# A minibinder against an archaeal tetratricopeptide repeat protein

The surface covered by this binder is a patch of helices and connecting loops on an archaeal tetratricopeptide repeat protein. It mixes aromatic side chains with acidic and basic ones, and the 91-residue binder meets it mainly through its fourth helix.

Target sequence: MNPKKANGEILQKAFRNNPGPETAYELALFYSKKKDFKKTRETVERYWDTLHGDTEKKWWYSVKIYELLGIIRRKQKYYATSRRSYINALTIFNKNDYNKEARKLLGPRWLCARRLKKGRIRAEKKIPPPMR

Starting binder: SEEQKRRVIAGVRELAERVEALRDVPPGEARREMLRLIDGFAEIVRRILGRRPADAAAPKLRRLAAQVGPEELADYIRTDLSHDVMVNLLA

Here is the predicted structure of the unmutated complex.
């Protein structure tokens, strides 16, 4: 049995049975590492569908998911939307008080901020200038 | 309301599908059609949620449509726009 295939089936089942930020992020990360960007986005779409009104509880997973989208969009040469992903991550990141759970997932606050800003700039540099 | 949110999400999904379908259309024609679809979506949002959410969302979509092709725009609509609707309702 292929260990990566078995791991994917476990993660799919986990997300299906308990939709939430952790299971969604883990599955999306798995697909992104396999460069299956379609399934990465489908996982993000399904996770967004389970949110309603509650902007907040585990906001650090939304930061991480937008960072992931920034990475995969850059790899697809989707530089404009890659930049937007990092902006969205930074907006959520700057809006919230940093706690122990956020630090566990995102690392120290200053490192996360630097990483997200660097990703935004990297994508922005690759956007073609508008035609005059 | 939850019913208004569901109607707008359905509109978001339909917009993404219609935009993605333009992937094989010549770029100039595709861009014009994307802008027309965005205007239609903005009208749907205006009718359901009012002028302010429509005015917030439509210019951003139009700016992206000027910079990106249909597949990239559809990707944004399915994820970022959908998230904004689900989380904020006041996009």
């Amino acid at each position: 049995m292929n260990p990566k295939k078995a791991n994917g089936e476990i993660l799919q089942k986990a997300f299906r049975n308990n939709p939430g930020p952790e299971t969604a992020y883990e599955l999306a990360l798995f697909y992104s590492k396999k460069k299956d960007f379609k399934k990465t986005r489908e996982t993000v779409e399904r996770y967004w569908d389970t949110l309603h009104g509650d902007t907040e509880k585990k906001w650090w997973y939304s930061v991480k998911i937008y960072e992931l989208l920034g990475i995969i969009r850059r790899k697809q040469k989707y530089y404009a939307t890659s930049r937007r992903s990092y902006i969205n991550a930074l907006t959520i990141f700057n809006k919230n008080d940093y706690n122990k759970e956020a630090r566990k997932l995102l690392g120290p606050r200053w490192l996360c901020a630097r990483r997200l800003k660097k990703g935004r700039i990297r994508a922005e540099k690759k956007i073609p200038p508008p035609m005059r | 309301s939850e019913e208004q949110k569901r109607r707008v999400i359905a509109g978001v999904r339909e917009l993404a599908e219609r935009v993605e379908a333009l992937r094989d259309v010549p770029p100039g024609e595709a861009r014009r059609e994307m802008l027309r679809l965005i205007d239609g979506f903005a009208e749907i949002v205006r009718r359901i949620l009012g002028r302010r959410p429509a005015d917030a969302a439509a210019p951003k979509l139009r700016r992206l449509a000027a910079q990106v092709g249909p597949e990239e725009l559809a990707d944004y609509i399915r994820t970022d726009l959908s998230h904004d609707v689900m989380v904020n309702l006041l996009a």

All structures and effects described here come from computer predictions, and none has been confirmed by experiment.

At the start, the binder's helix 4 runs from Glu72, beside target Tyr78 and Thr81, past target Arg41, Arg73 and Trp48, to Met86, beside target Asp49. Each mutant is built on the incumbent, the best design so far, and compared with it.

## E72D

E72D decreases predicted affinity. The binder's Glu72 rests against target Tyr78 and Thr81 and hydrogen-bonds to both the side chain and the backbone of Thr81. Aspartate keeps the charge and the packing but loses the backbone bond, probably because it is one methylene shorter.

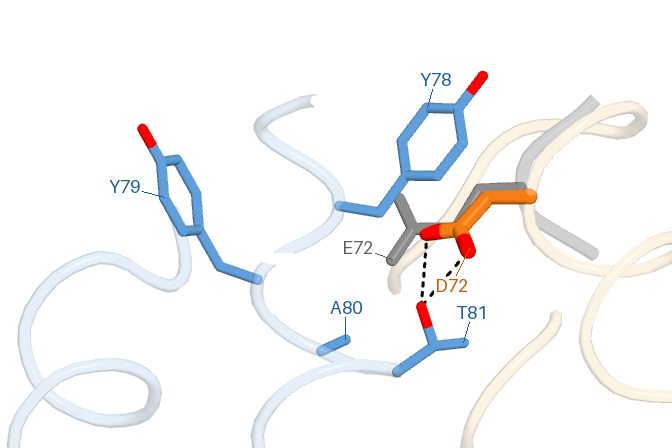
E72D near target Tyr78 and Thr81, with the old side chain in gray, the new one in orange and target residues in blue. In every panel, a dashed line is a polar contact in that particular model; only those that persist from model to model count as bonds in the text.

## E72K

With E72K, the design falls far behind in the prediction. Lysine still touches target Tyr78, but it bonds to the backbone of Lys77 instead of to Thr81, and binder Tyr76 also loses contact with Thr81. Lysine's ammonium group cannot accept hydrogen bonds, which may explain why its length does not help.

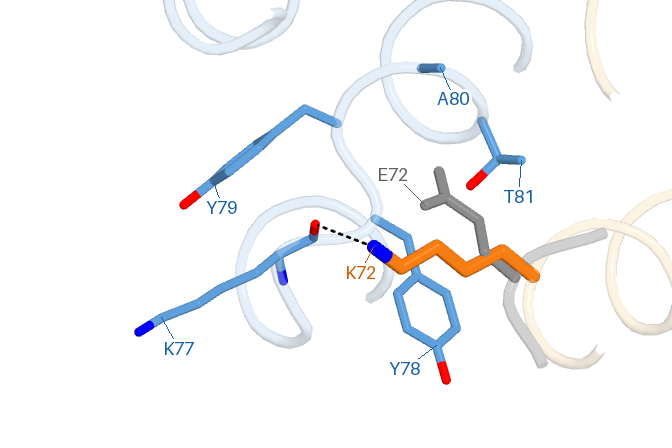
E72K with target Lys77, Tyr78 and Thr81.

## D80P and V87G

D80P with V87G is predicted to impair binding severely. Binder Asp80 forms a salt bridge with target Arg73 and a hydrogen bond with Asn88, whereas proline only grazes Tyr66. Glycine gives up Val87's faint contact with target Leu51 and Thr55. The binder shifts, and its His83 leaves target Trp48 and Tyr66. Both new residues tend to destabilize helices, so either could contribute.

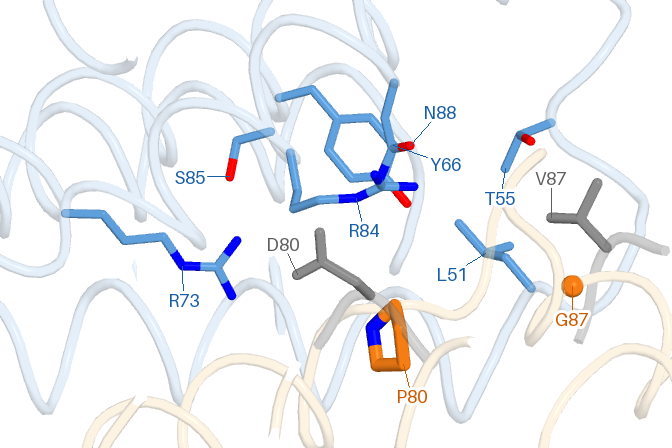
D80P and V87G with target Leu51, Tyr66, Arg73 and Asn88.

## E72F and T79W

The mutant carrying E72F and T79W underperforms heavily in silico. The model cannot place it reliably, so its new contacts are unknown. The mutations remove the side chains that hydrogen-bond to target Thr81 and Arg73, respectively, but their effects cannot be separated.

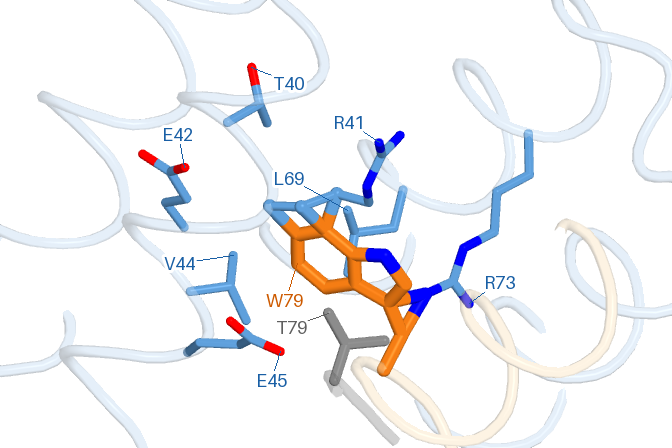
T79W with target Arg41, Glu45, Leu69 and Arg73.

## T79S

Predicted affinity decreases with T79S. Binder Thr79 lies against target Arg41, hydrogen-bonds to Arg73 and reaches Trp48 through its backbone. Serine keeps the backbone bond and adds its own bond to Trp48, but loses both arginines. Threonine's methyl group probably supplies packing and helps orient the hydroxyl.

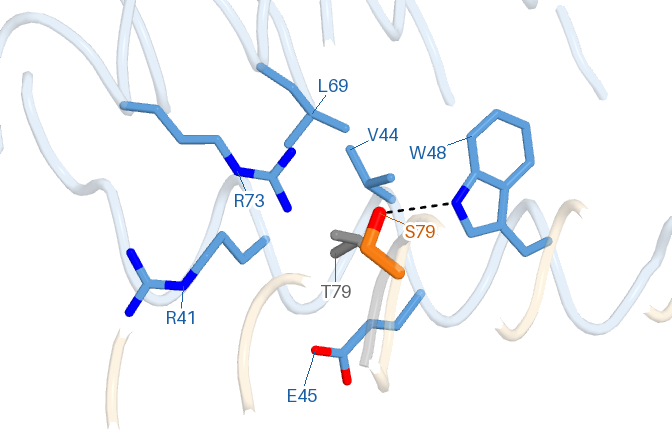
T79S with target Arg41, Trp48 and Arg73.

## L64Y and T79W

Together, L64Y and T79W come out far behind in the prediction. Tyr64 turns a marginal contact with target Ala80 into a closer one. Trp79 spreads across target Arg41, Glu45, Leu69 and Arg73 but lacks threonine's hydrogen bonds, while binder Asp75 and Arg78 lose their packing on Arg41 and Glu45. Crowding by the indole is a plausible cause, although Tyr64 may share responsibility.

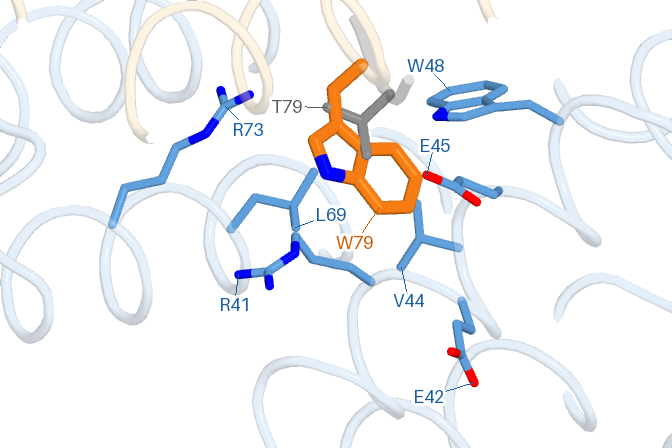
T79W with target Arg41, Glu45, Trp48, Leu69 and Arg73.

## K60E and V87I

The combination of K60E and V87I increases predicted affinity. Lys60, on binder helix 3, has no lasting contact with the target, whereas glutamate lies against target Arg84 and forms a salt bridge with it. Ile87, one carbon larger than valine, settles against target Leu51. Either gain could matter. Both mutations are carried forward in the new incumbent.

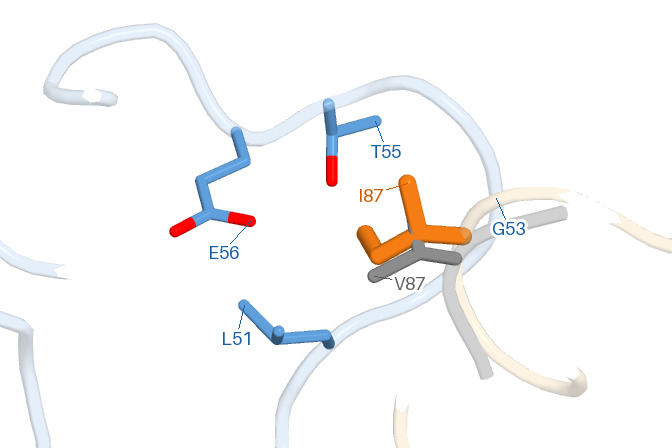
V87I with target Leu51, Gly53, Thr55 and Glu56.

## A65G and D80K

A65G plus D80K causes a large decrease in predicted affinity. Gly65 loses only a glancing contact with target Met131, though it may also loosen helix 3. Lys80 touches target Tyr66 and Asn88 but forfeits aspartate's salt bridge to Arg73 and hydrogen bond to Asn88. Binder Ile87 also leaves target Leu51. A positive charge in an arginine-rich region is the likelier problem, but this pair does not isolate it.

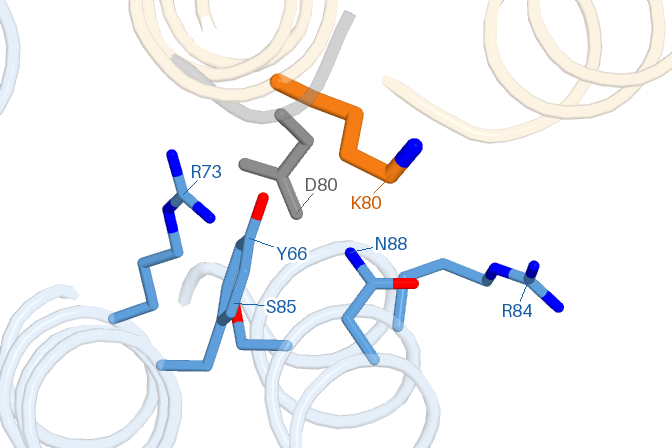
D80K with target Tyr66, Arg73, Arg84 and Asn88.

## S82H

S82H outperforms the incumbent in silico. Binder Ser82 hardly reaches target Trp48, while histidine lies against both Trp48 and Glu45 and hydrogen-bonds to Asp49. Binder Met86 gains contact with Asp49 as well, although Arg78 loses its packing on Glu45. The imidazole seems to suit this spot by offering a flat face to the tryptophan and a donor to the carboxylate. S82H joins K60E and V87I in the incumbent.

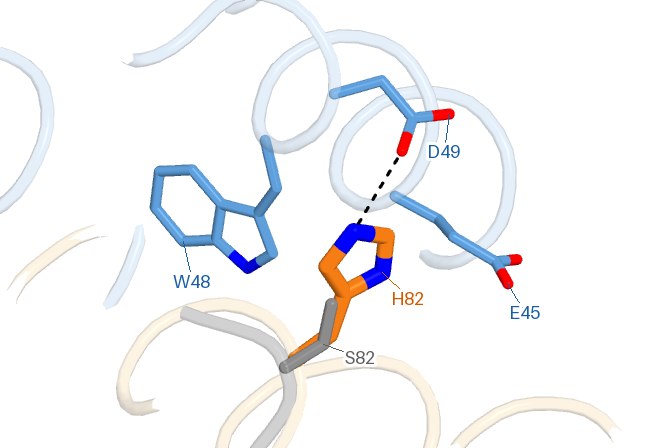
S82H with target Glu45, Trp48 and Asp49.

## E72S and I87T

Combining E72S with I87T is predicted to impair binding. Ser72 still touches target Tyr78 and bonds to the Thr81 side chain but, like aspartate, misses the backbone. Thr87 only brushes target Leu51, and binder Asp75 loses its contact with Tyr78 and its backbone bond to Arg73. The result fits a need for reach at position 72, though Thr87 may also contribute.

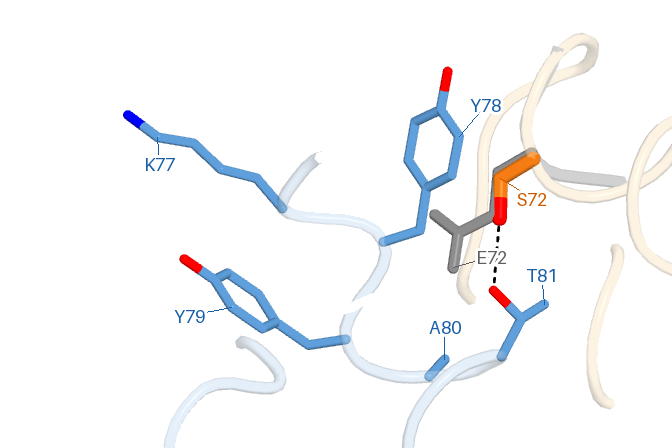
E72S with target Tyr78, Ala80 and Thr81.

## I87V

Reverting with I87V leaves predicted affinity essentially unchanged, and the incumbent keeps isoleucine. Valine loses contact with target Leu51, and binder His82 loses its packing on Glu45, at no apparent cost. This suggests that K60E supplied most of the earlier paired gain, although His82 was absent then.

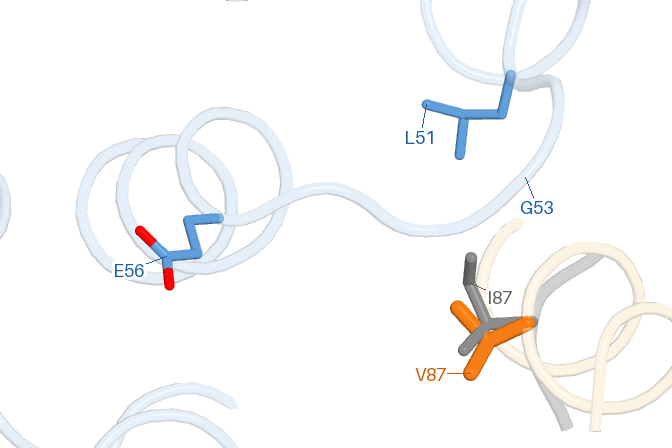
I87V with target Leu51, Gly53 and Glu56.

## H82Y and M86W

H82Y with M86W underperforms by a wide margin in silico. Tyr82 keeps the contact with target Trp48 and the bond to Asp49 but leaves Glu45. Trp86 trades methionine's fit against Trp48, Asp49 and Leu51 for contact with His52. Farther along the helix, binder Asp75 and Thr79 lose some contacts. The larger rings may disturb how the helix sits, but neither is tested alone.

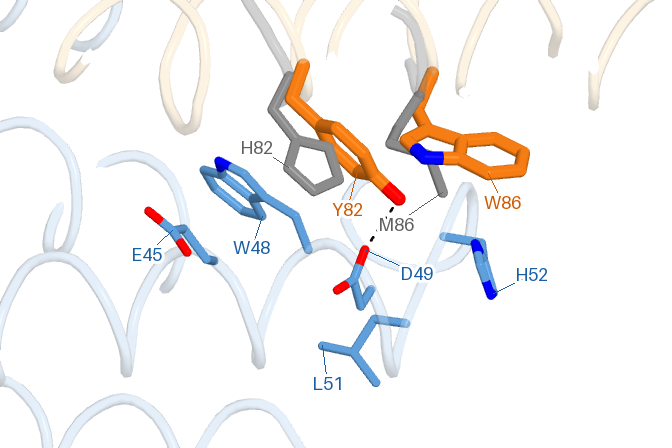
H82Y and M86W with target Glu45, Trp48, Asp49, Leu51 and His52.

## K5Y and R78D

The pair K5Y and R78D comes out behind in the prediction. Binder Lys5 just skims target Leu51 and His52, and tyrosine makes no persistent contact. Arg78 has only a light contact with target Glu45, but aspartate puts a negative charge beside that carboxylate. Repulsion is a reasonable explanation, although an effect of K5Y cannot be excluded.

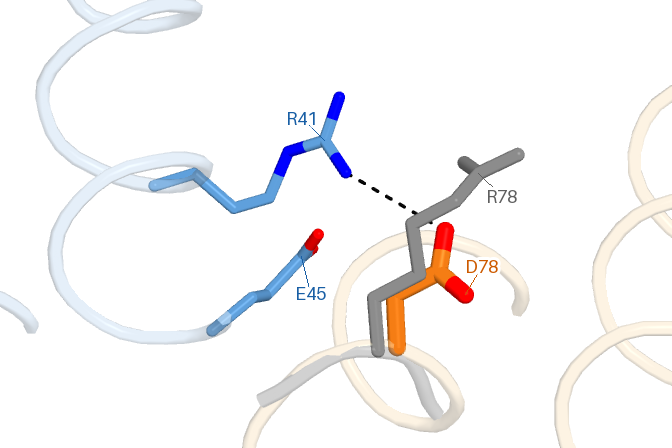
R78D with target Arg41 and Glu45.

## E72Q and I87V

E72Q with I87V is level with the incumbent in silico, and neither mutation is kept. Gln72 preserves glutamate's packing on target Tyr78 and Thr81 and its hydrogen bonds to Thr81, and adds a bond to the Ala80 backbone. Val87 sits loosely near target Leu51 and Gly53. Since I87V alone is neutral, position 72 appears to need length and hydrogen bonding more than negative charge.

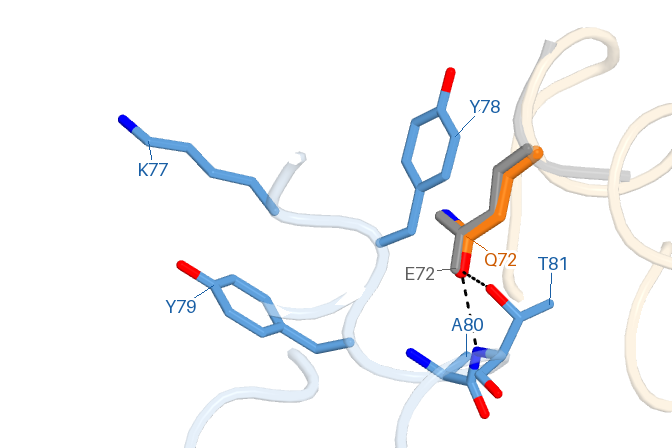
E72Q with target Tyr78, Ala80 and Thr81.

## A91Q

A91Q makes no appreciable difference to predicted affinity and is not carried forward. The binder's terminal alanine has no regular partner, while glutamine reaches target Asp54. A contact at a presumably mobile chain end may simply be worth little.

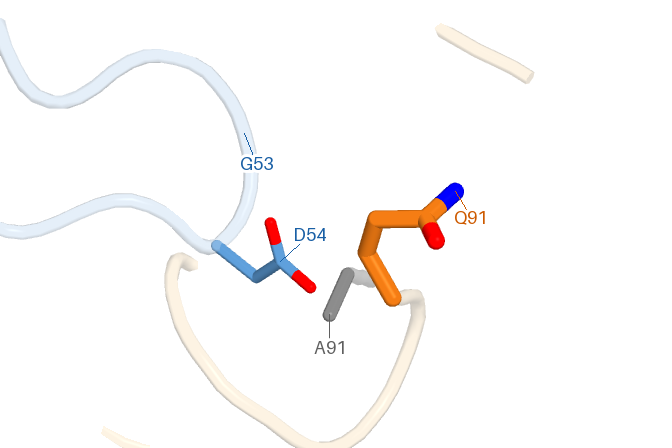
A91Q with target Gly53 and Asp54.

## H83W

Predicted affinity decreases sharply with H83W. Binder His83 nestles against target Trp48 and Tyr66 and hydrogen-bonds to Tyr66. Tryptophan touches both and also reaches Ile92, but the hydrogen bond disappears. Binder His82 loses contact with Glu45, and Met86 with Asp49. The extra hydrophobic surface apparently cannot make up for the missing bond and the disturbed neighbours.

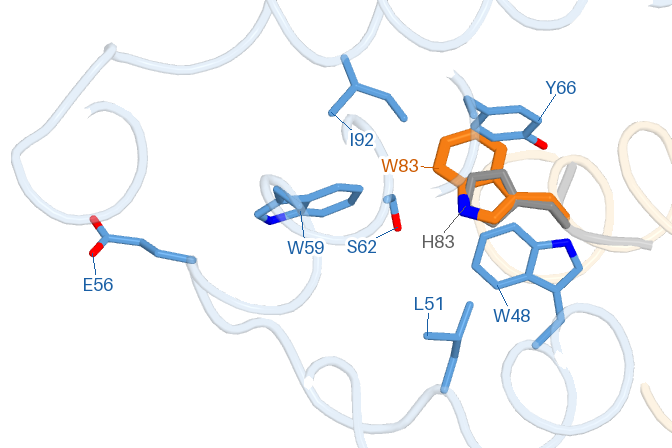
H83W with target Trp48, Tyr66 and Ile92.

## The final design

The best design carries K60E, S82H and V87I. It comes out far ahead of the starting binder in the prediction, and its interface is modelled with confidence.

Final binder: SEEQKRRVIAGVRELAERVEALRDVPPGEARREMLRLIDGFAEIVRRILGRRPADAAAPELRRLAAQVGPEELADYIRTDLHHDVMINLLA

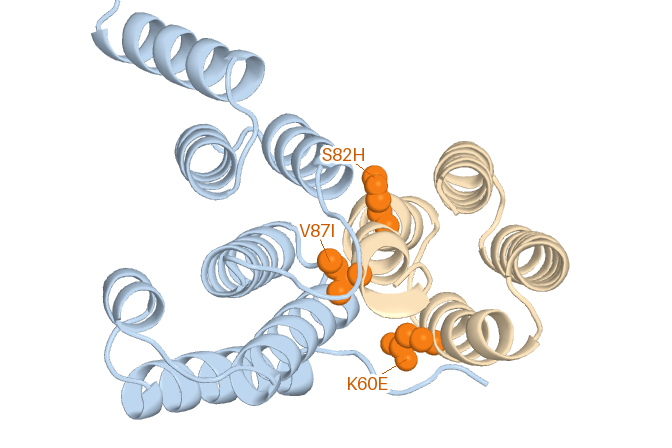
The whole final complex, with the target in pale blue, the binder in pale orange and side chains that differ from the start as orange spheres.

## What this target wants from a binder

The predictions favor a helix 4 with closely fitted polar side chains. Binder position 72 does best with glutamate or glutamine, long enough to bond to the backbone of target Thr81. Position 79 suits threonine, which engages target Arg41 and Arg73. Acidic residues complement the target's arginines, with Asp80 facing Arg73 and, from helix 3, Glu60 facing Arg84. Binder Asp75, Tyr76 and Arg13 also contact the target, but no mutant tests them.

Around target Trp48, the predictions favor histidines at binder positions 82 and 83, which combine ring packing with hydrogen bonds to target Asp49 and Tyr66. Flexible Met86 fits alongside them, while position 87 accepts isoleucine or valine.

The models argue against short side chains or lysine at 72, serine at 79 and tryptophan at 83. With less certainty, because the mutations come in pairs, they also disfavor proline or lysine at 80, aspartate at 78 and larger aromatics at 79, 82 and 86. On this surface, added bulk is predicted to be a poor trade for a well-placed hydrogen bond.